Substitutions in a minibinder against a Bifidobacterium HNH domain protein

A glutamine projected from a helix of the target toward two helices of the binder, amid a surface rich in lysines, arginines and histidines. The target was an HNH domain-containing protein from Bifidobacterium, possibly a single domain of it, and the binder was a 72-residue miniprotein. Every structure and outcome described here was computed, and none came from measurement.

Target sequence: MSRRKTDNPSKKTCDMVDSRDGYRCVRCGRSLYAVSGSRHHRMLRKQAPKSIKHNVENLILLCGSGDTGCHGYVHANPAESYGKGWMVKSYEIPASKPLLTFHGWVLLHHDGTMAPYRMEKS

Starting binder sequence: MEYDDEDEEELIESIKYEFFELLEAKDIEMAFKLLEIDYEVFKENSDEEEAEKFKKIEEKILEEYLKKKFGQ

In the starting model, the binder's N-terminal loop ran along the target strand spanning G37 to H41. Binder helix 1 crossed target H75, Y82 and the glutamine, Q47, while helix 2 reached the target's K46 to K53 segment and S90 and Y91. Each candidate was made from the running best, initially the starting design, and compared with it. Substitutions always refer to the binder.

(1) S14A/E18L/E44D was predicted to destabilize the complex greatly. In binder helix 1, S14 had hydrogen-bonded to target Q47 and Y82, and E18 to Q47, Y82 and S90. In helix 2, E44 had rested against target K50. The candidate could not be placed reliably, so its new contacts were unknown. Removing polar groups from helix 1 was a plausible cause, but the substitutions could not be separated. The starting design was kept.

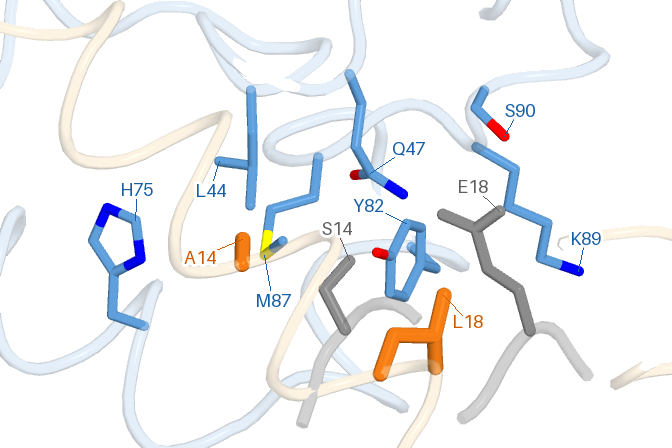
E18L and S14A, laid onto the earlier pose near target Q47, Y82 and S90, with old side chains gray, new ones orange and target residues blue. Dashes in these pictures mark polar contacts in a single prediction; a bond that most other predictions lack is treated as absent in the text.

(2) With E6F, in the N-terminal loop, predicted binding was reduced. The glutamate had lain against target L44 and K46 and hydrogen-bonded to the backbone of R45 and K46. Phenylalanine touched L44 and H75 but lost those bonds. The added nonpolar contact apparently did not repay the loss of a carboxylate suited to backbone amides, and the candidate was dropped.

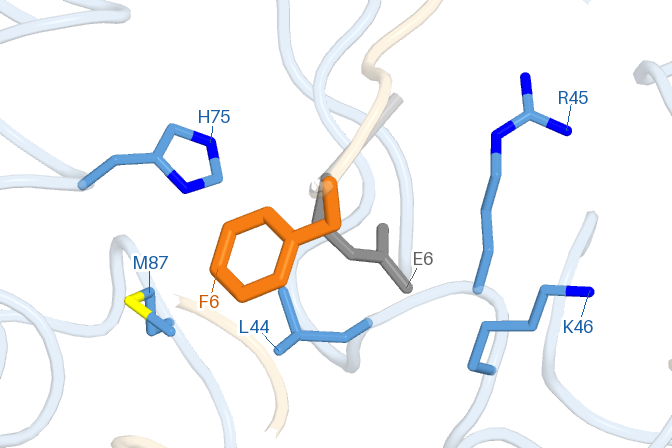
E6F beside target L44, R45, K46 and H75.

(3) D38N, in helix 2, was predicted to stabilize the complex. Aspartate had hydrogen-bonded to target S90, whereas asparagine bonded to both S90 and Q47. An amide can donate as well as accept hydrogen bonds, which probably suited the gap between these uncharged polar partners. Binder D5 also gained a salt bridge to target R45, although binder E18 lost its bond to Y82. D38N entered the running best.

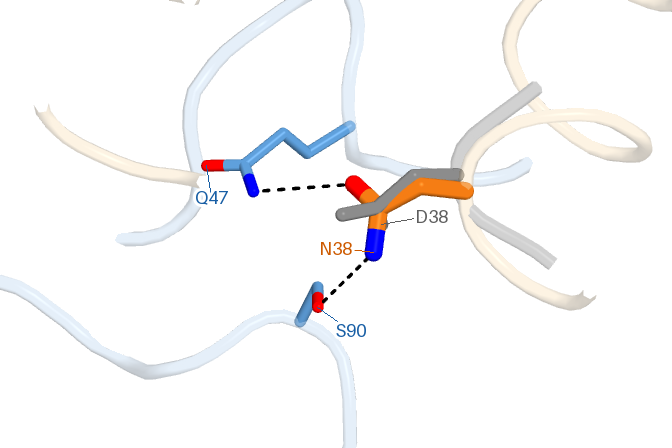
D38N with target Q47 and S90.

(4) Y17R left predicted binding essentially unchanged. In helix 1, the tyrosine had covered target A79 and Y82, and arginine lay against P78 and Y82. Its long aliphatic stem could probably stand in for the ring on this patch. The running best kept tyrosine.

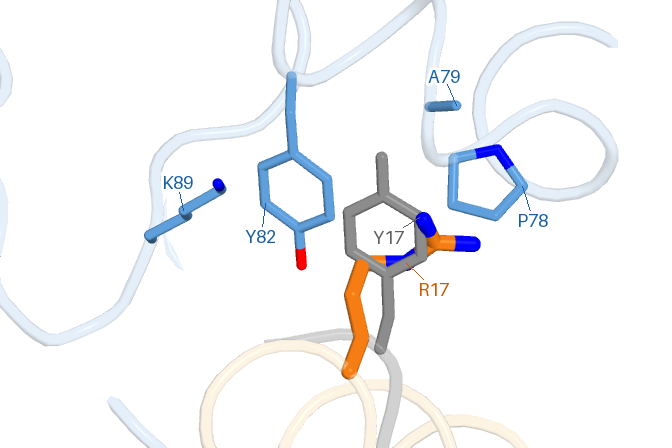
Y17R near target P78, A79 and Y82.

(5) For E10Q/S14A/F54W, predicted binding was improved. In helix 1, E10 had only grazed target L44, whereas Q10 settled against H75. A14 gave up the serine's hydrogen bonds and sat lightly against target L44, Q47, Y82 and M87, while binder E18 regained its bond to Y82. Position 54, in helix 3, had no lasting target contact before or after. The serine hydroxyl was evidently dispensable, though no single change could be credited. All three were carried forward.

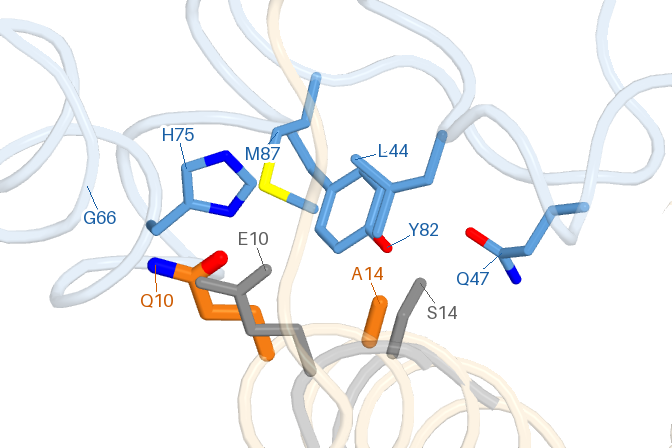
S14A and E10Q among target L44, Q47, H75, Y82 and M87.

(6) V41T was predicted to neither stabilize nor destabilize the complex appreciably. Threonine has nearly the shape of valine, and it occupied the same helix 2 position against target Q47, A48 and P49. Its hydroxyl found no new partner on the target, and the running best stayed as it was.

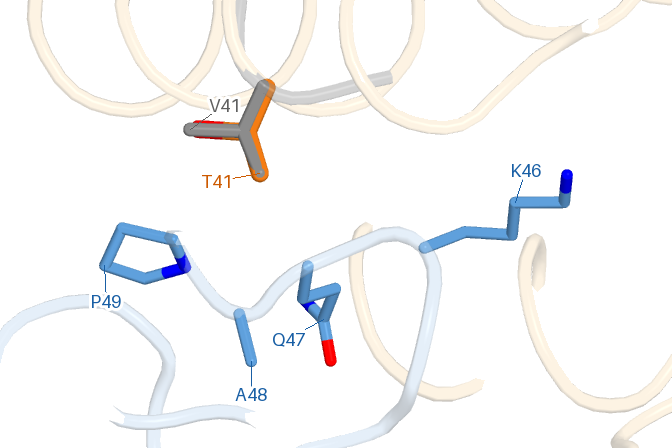
V41T against target Q47, A48 and P49.

(7) Predicted binding was about the same with E2M/I15L/E50S. In the loop, M2 lost the hydrogen bond to target S65 but kept the backbone pairing with G37 and R39. In helix 1, L15 touched target Q47 more lightly than isoleucine had. In helix 3, S50 gave up a salt bridge to target K46, and binder D5 formed one instead, perhaps compensating. None of the changes was retained.

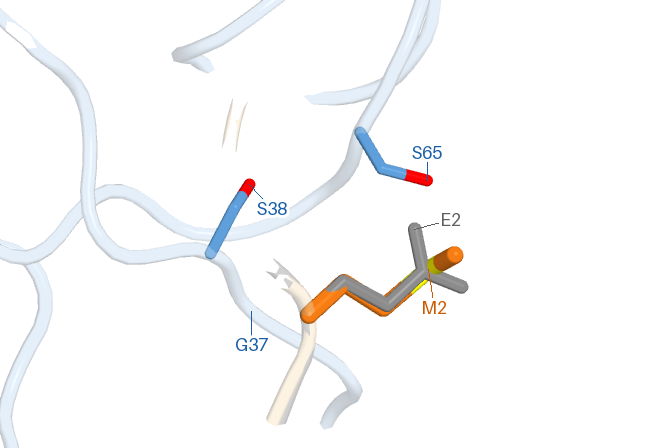
E2M near target G37, S38 and S65.

(8) E18K caused a large reduction in predicted binding. The glutamate had hydrogen-bonded to target Q47, Y82 and S90, including the S90 backbone, and had lain against K89. The lysine variant yielded no dependable pose. Lysine cannot accept hydrogen bonds through its charged side chain, and it would have brought a positive charge near target K89. As a lone substitution, it tied the loss to position 18 and suggested that E18L had contributed in candidate 1. E18 was kept.

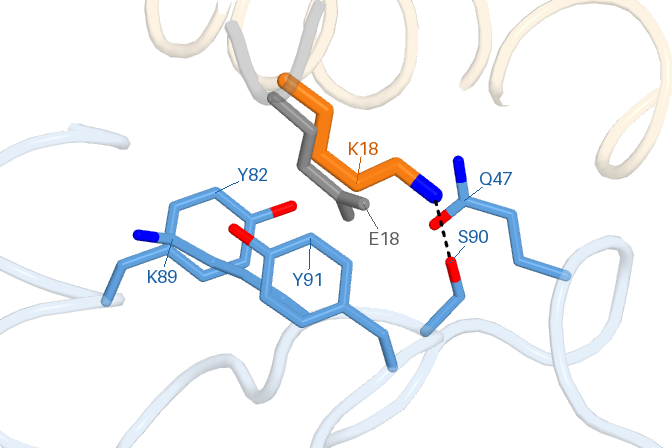
E18K with target Q47, Y82, K89 and S90.

(9) E2Q left predicted binding unchanged. Like methionine, glutamine lost the bond to target S65 and preserved the main-chain bonds to G37 and R39. This loop position seemed to contribute through its backbone, with little need for a charged side chain. The substitution was not adopted.

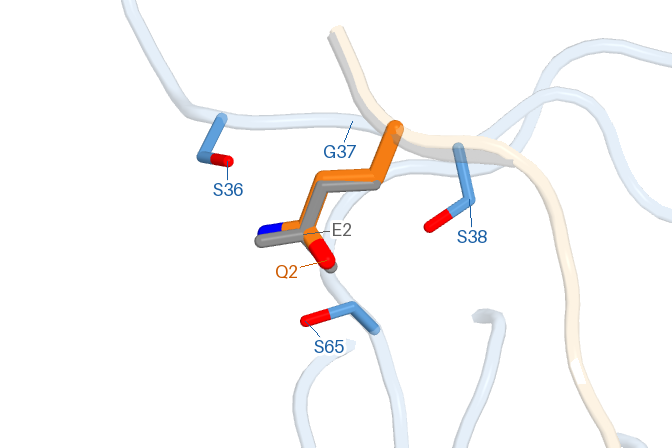
E2Q beside target G37, S38 and S65.

(10) Q10E/A14S/I15L, all in helix 1, was predicted to destabilize the complex. E10 still lay against target H75, S14 recovered its bonds to Q47 and Y82, and L15 loosened the contact with Q47. Binder S46 lost its bond to target K46. Because I15L had been tolerated in candidate 7, the two reversions were the likelier cause. The restored hydrogen bonds may not have repaid the cost of taking a hydroxyl out of water. The candidate was discarded.

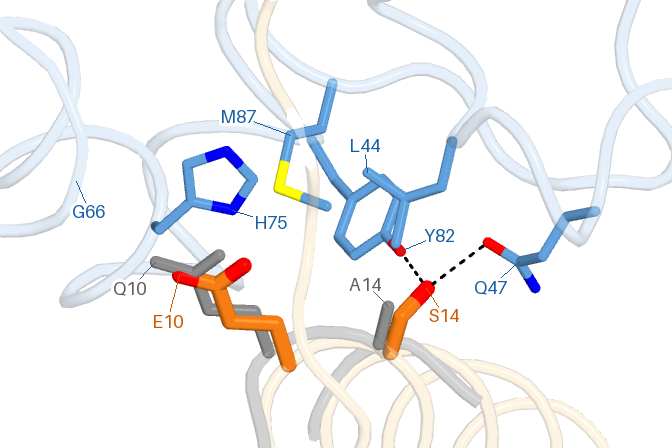
A14S and Q10E near target Q47, H75 and Y82.

(11) E13I/V41T/E52K improved predicted binding. In helix 1, E13 had made no persistent target contact, whereas isoleucine rested on target P78, a natural nonpolar partner. T41 stayed against target Q47 and A48 but left P49. Position 52, in helix 3, remained out of steady contact. Since V41T alone had been neutral, I13 offered the simplest explanation, although an indirect effect of K52 was not excluded. This became the running best.

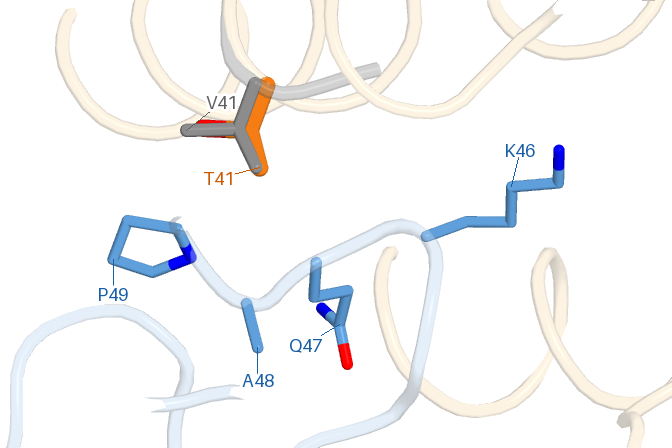
V41T with target K46, Q47, A48 and P49.

(12) Predicted binding was reduced by D7E. Neither acid held a steady target contact from this loop position, so direct contacts did not explain the result. Elsewhere, binder E6, N45 and S46 all lost hydrogen bonds to target K46, suggesting that the longer side chain had shifted the loop. D7 was retained.

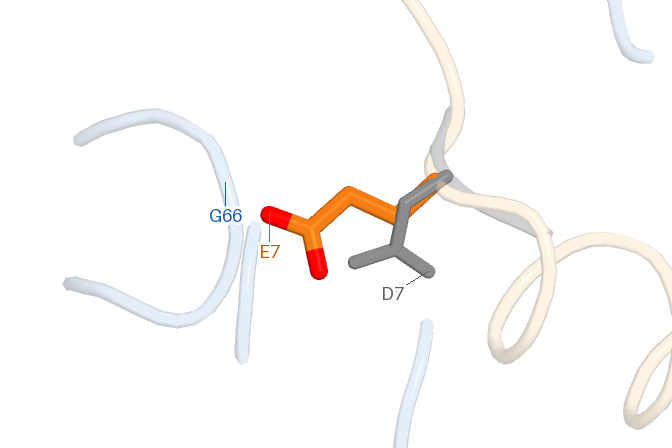
D7E near target G66.

(13) E2D/D4E/D5S made no appreciable difference to predicted binding. In the loop, D2 kept the glutamate's bonds, and S5 only brushed target R45, against which D5 had rested. D4 had paired with the backbone of target R39 and hydrogen-bonded to H40 and H71. E4 lost the R39 pairing and the H40 bond but bonded to H41, H71 and H75, keeping the links to the H41 backbone and R45. The histidine cluster apparently accommodated either acid. The running best stood.

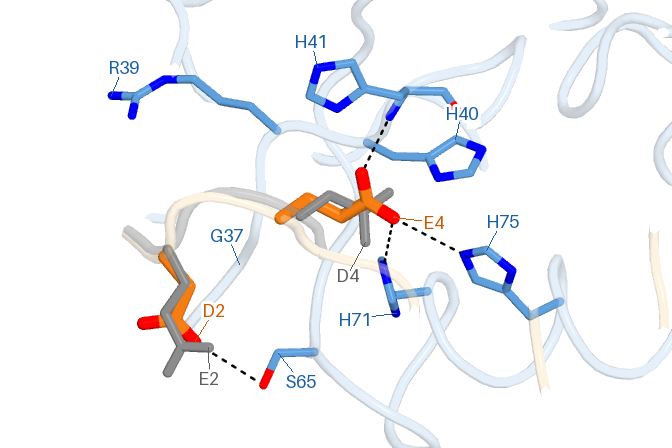
D4E and E2D near target R39, H40, H41, S65, H71 and H75.

(14) With M1Q, predicted binding was again about the same. The terminal methionine had nestled among target Y23, L32, G37, S38, R39 and L61, whereas glutamine merely skimmed G37, S38 and S65. The contacts did not explain why leaving this partly hydrophobic patch cost so little. Methionine was kept.

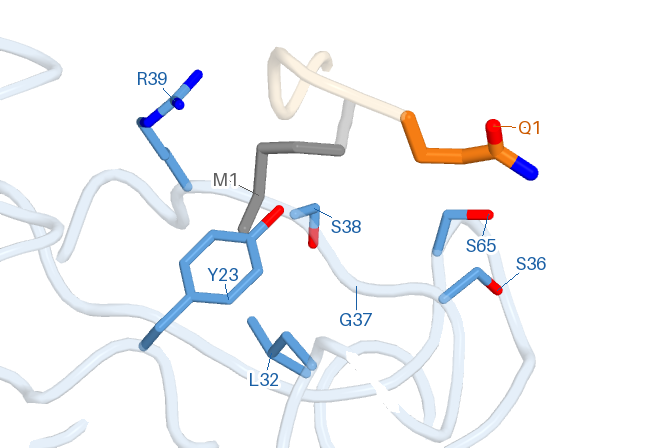
M1Q near target Y23, L32, G37, S38 and R39.

(15) D4A/E18I/E44W was predicted to destabilize the complex severely. It removed the loop carboxylate that engaged target H40 and H71, the helix 1 carboxylate that engaged Q47, Y82 and S90, and the helix 2 acid beside K50. No trustworthy placement emerged. The loss of E18 might have sufficed, so the separate costs of D4A and E44W remained unknown. None was carried forward.

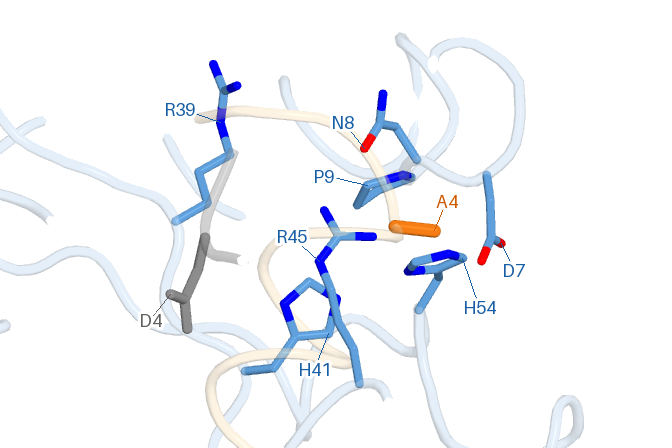
D4A, laid onto the earlier pose near target R39, H41 and R45.

(16) For E2Y/Y17L/E50S, predicted binding was reduced. Y2 kept the backbone pairing and lay on target S38 and S65 without the S65 hydrogen bond. L17 touched target P78 and Y82 but not A79. S50 again ceded the target K46 salt bridge to binder D5, and binder D4 and Q10 lost bonds to target H71 and G66, respectively. Earlier tolerance at positions 2 and 50 pointed tentatively to leucine, which had less reach than tyrosine or arginine. The running best was retained.

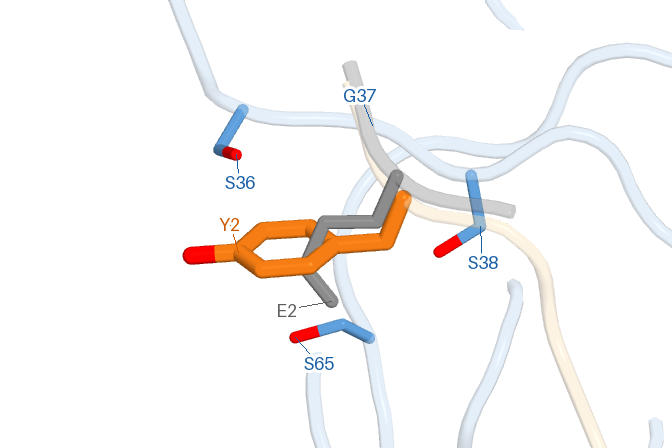
E2Y beside target G37, S38 and S65.

(17) Q10M/E18A/L34W sharply reduced predicted binding. M10 lay against target G66, H71 and H75 but lost the glutamine's bond to the G66 backbone. In helix 2, W34 kept the leucine's contact with target Y91 and added a hydrogen bond to S90. A18 made no sustained target contact, and binder N38 lost its bond to target Q47. The loss of this polar network was the likeliest cause, consistent with the other replacements of E18. The candidate was set aside.

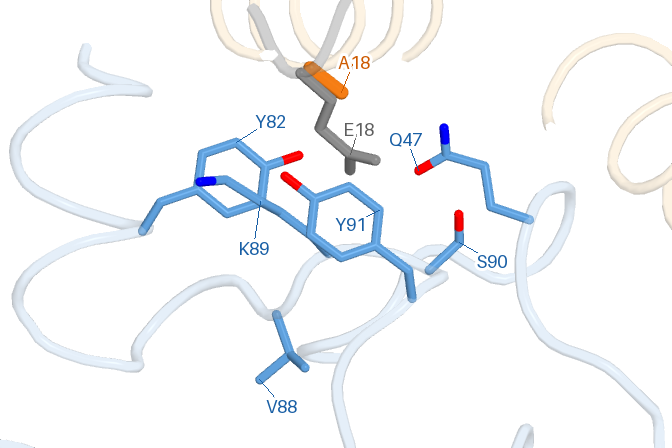
E18A with target Q47, Y82, K89, S90 and Y91.

(18) E21K/E44Q/E50D was predicted to destabilize the complex. Binder E21, in helix 1, had formed a salt bridge with target K89, E44 had rested on K50, and E50 had formed a salt bridge with K46. None of the replacements held a steady target contact, and binder D5 gained no bridge to K46 as it had with E50S. Weaker charge pairing with these lysines probably mattered, though the individual shares were unresolved. The glutamates were kept.

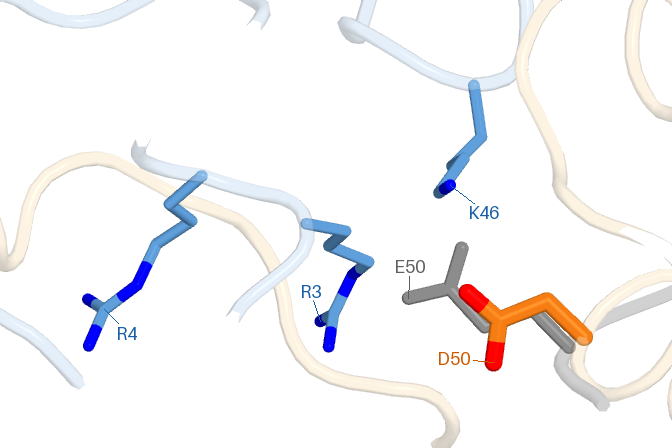
E50D near target R3, R4 and K46.

(19) With E2D/A14M/I15T, predicted binding was greatly reduced. D2 kept its backbone pairing but here lost the bond to target S65. M14 pressed against target L44, P78, Y82 and M87, and T15 exchanged nonpolar contact with Q47 for a hydrogen bond. Meanwhile, binder Q10 lost its bond to target G66 and binder I13 left P78. E2D had been tolerated before, so the methionine may have wedged helix 1 out of position, although I15T could also have contributed. The running best did not change.

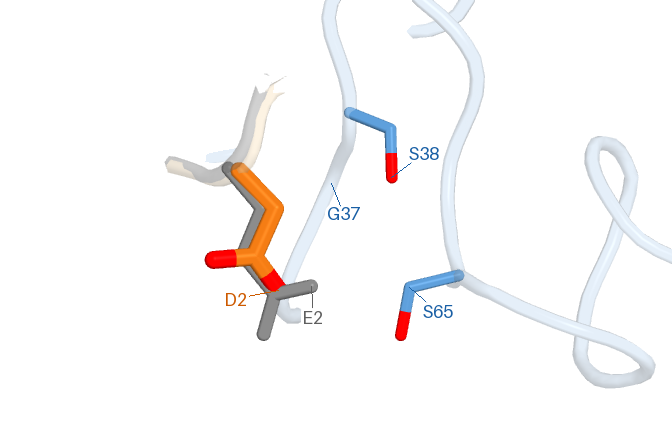
E2D near target G37, S38 and S65.

Candidate 11 was the best design overall, carrying E10Q/E13I/S14A/D38N/V41T/E52K/F54W. Its predicted binding was greatly improved over the start, and its interface was modelled with confidence.

Final binder sequence: MEYDDEDEEQLIIAIKYEFFELLEAKDIEMAFKLLEINYETFKENSDEEEAKKWKKIEEKILEEYLKKKFGQ

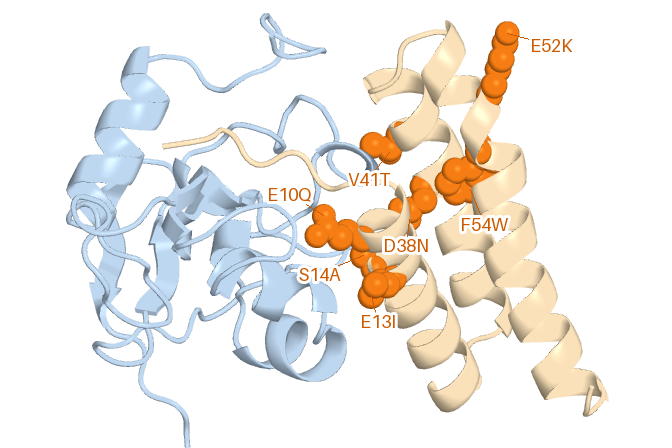
The final complex, with the target pale blue, the binder pale orange and side chains that differ from the start as orange spheres.

The predictions favored a polar core built around target Q47, Y82 and S90, with glutamate at binder position 18 and asparagine at 38. Every candidate that replaced E18 fared far worse, although only lysine was tested alone. Along helix 1, the favored combination placed glutamine at 10 by target G66 and H75, isoleucine at 13 on P78, a small alanine at 14, isoleucine at 15 on Q47, and tyrosine or arginine at 17 against Y82. Most of these preferences came from grouped substitutions and were correspondingly less certain.

In the binder's loop, the predictions favored backbone pairing with the target strand, an acid at 4 among the target histidines, glutamate at 6 against the backbone of target R45 and K46, and aspartate at 7. Acids facing target K46, K50 and K89 appeared useful as a group, while binder positions 1, 2 and 41 tolerated change. The changes to avoid were a positive or nonpolar residue at 18, phenylalanine at 6, a longer acid at 7 and, more tentatively, bulk at 14.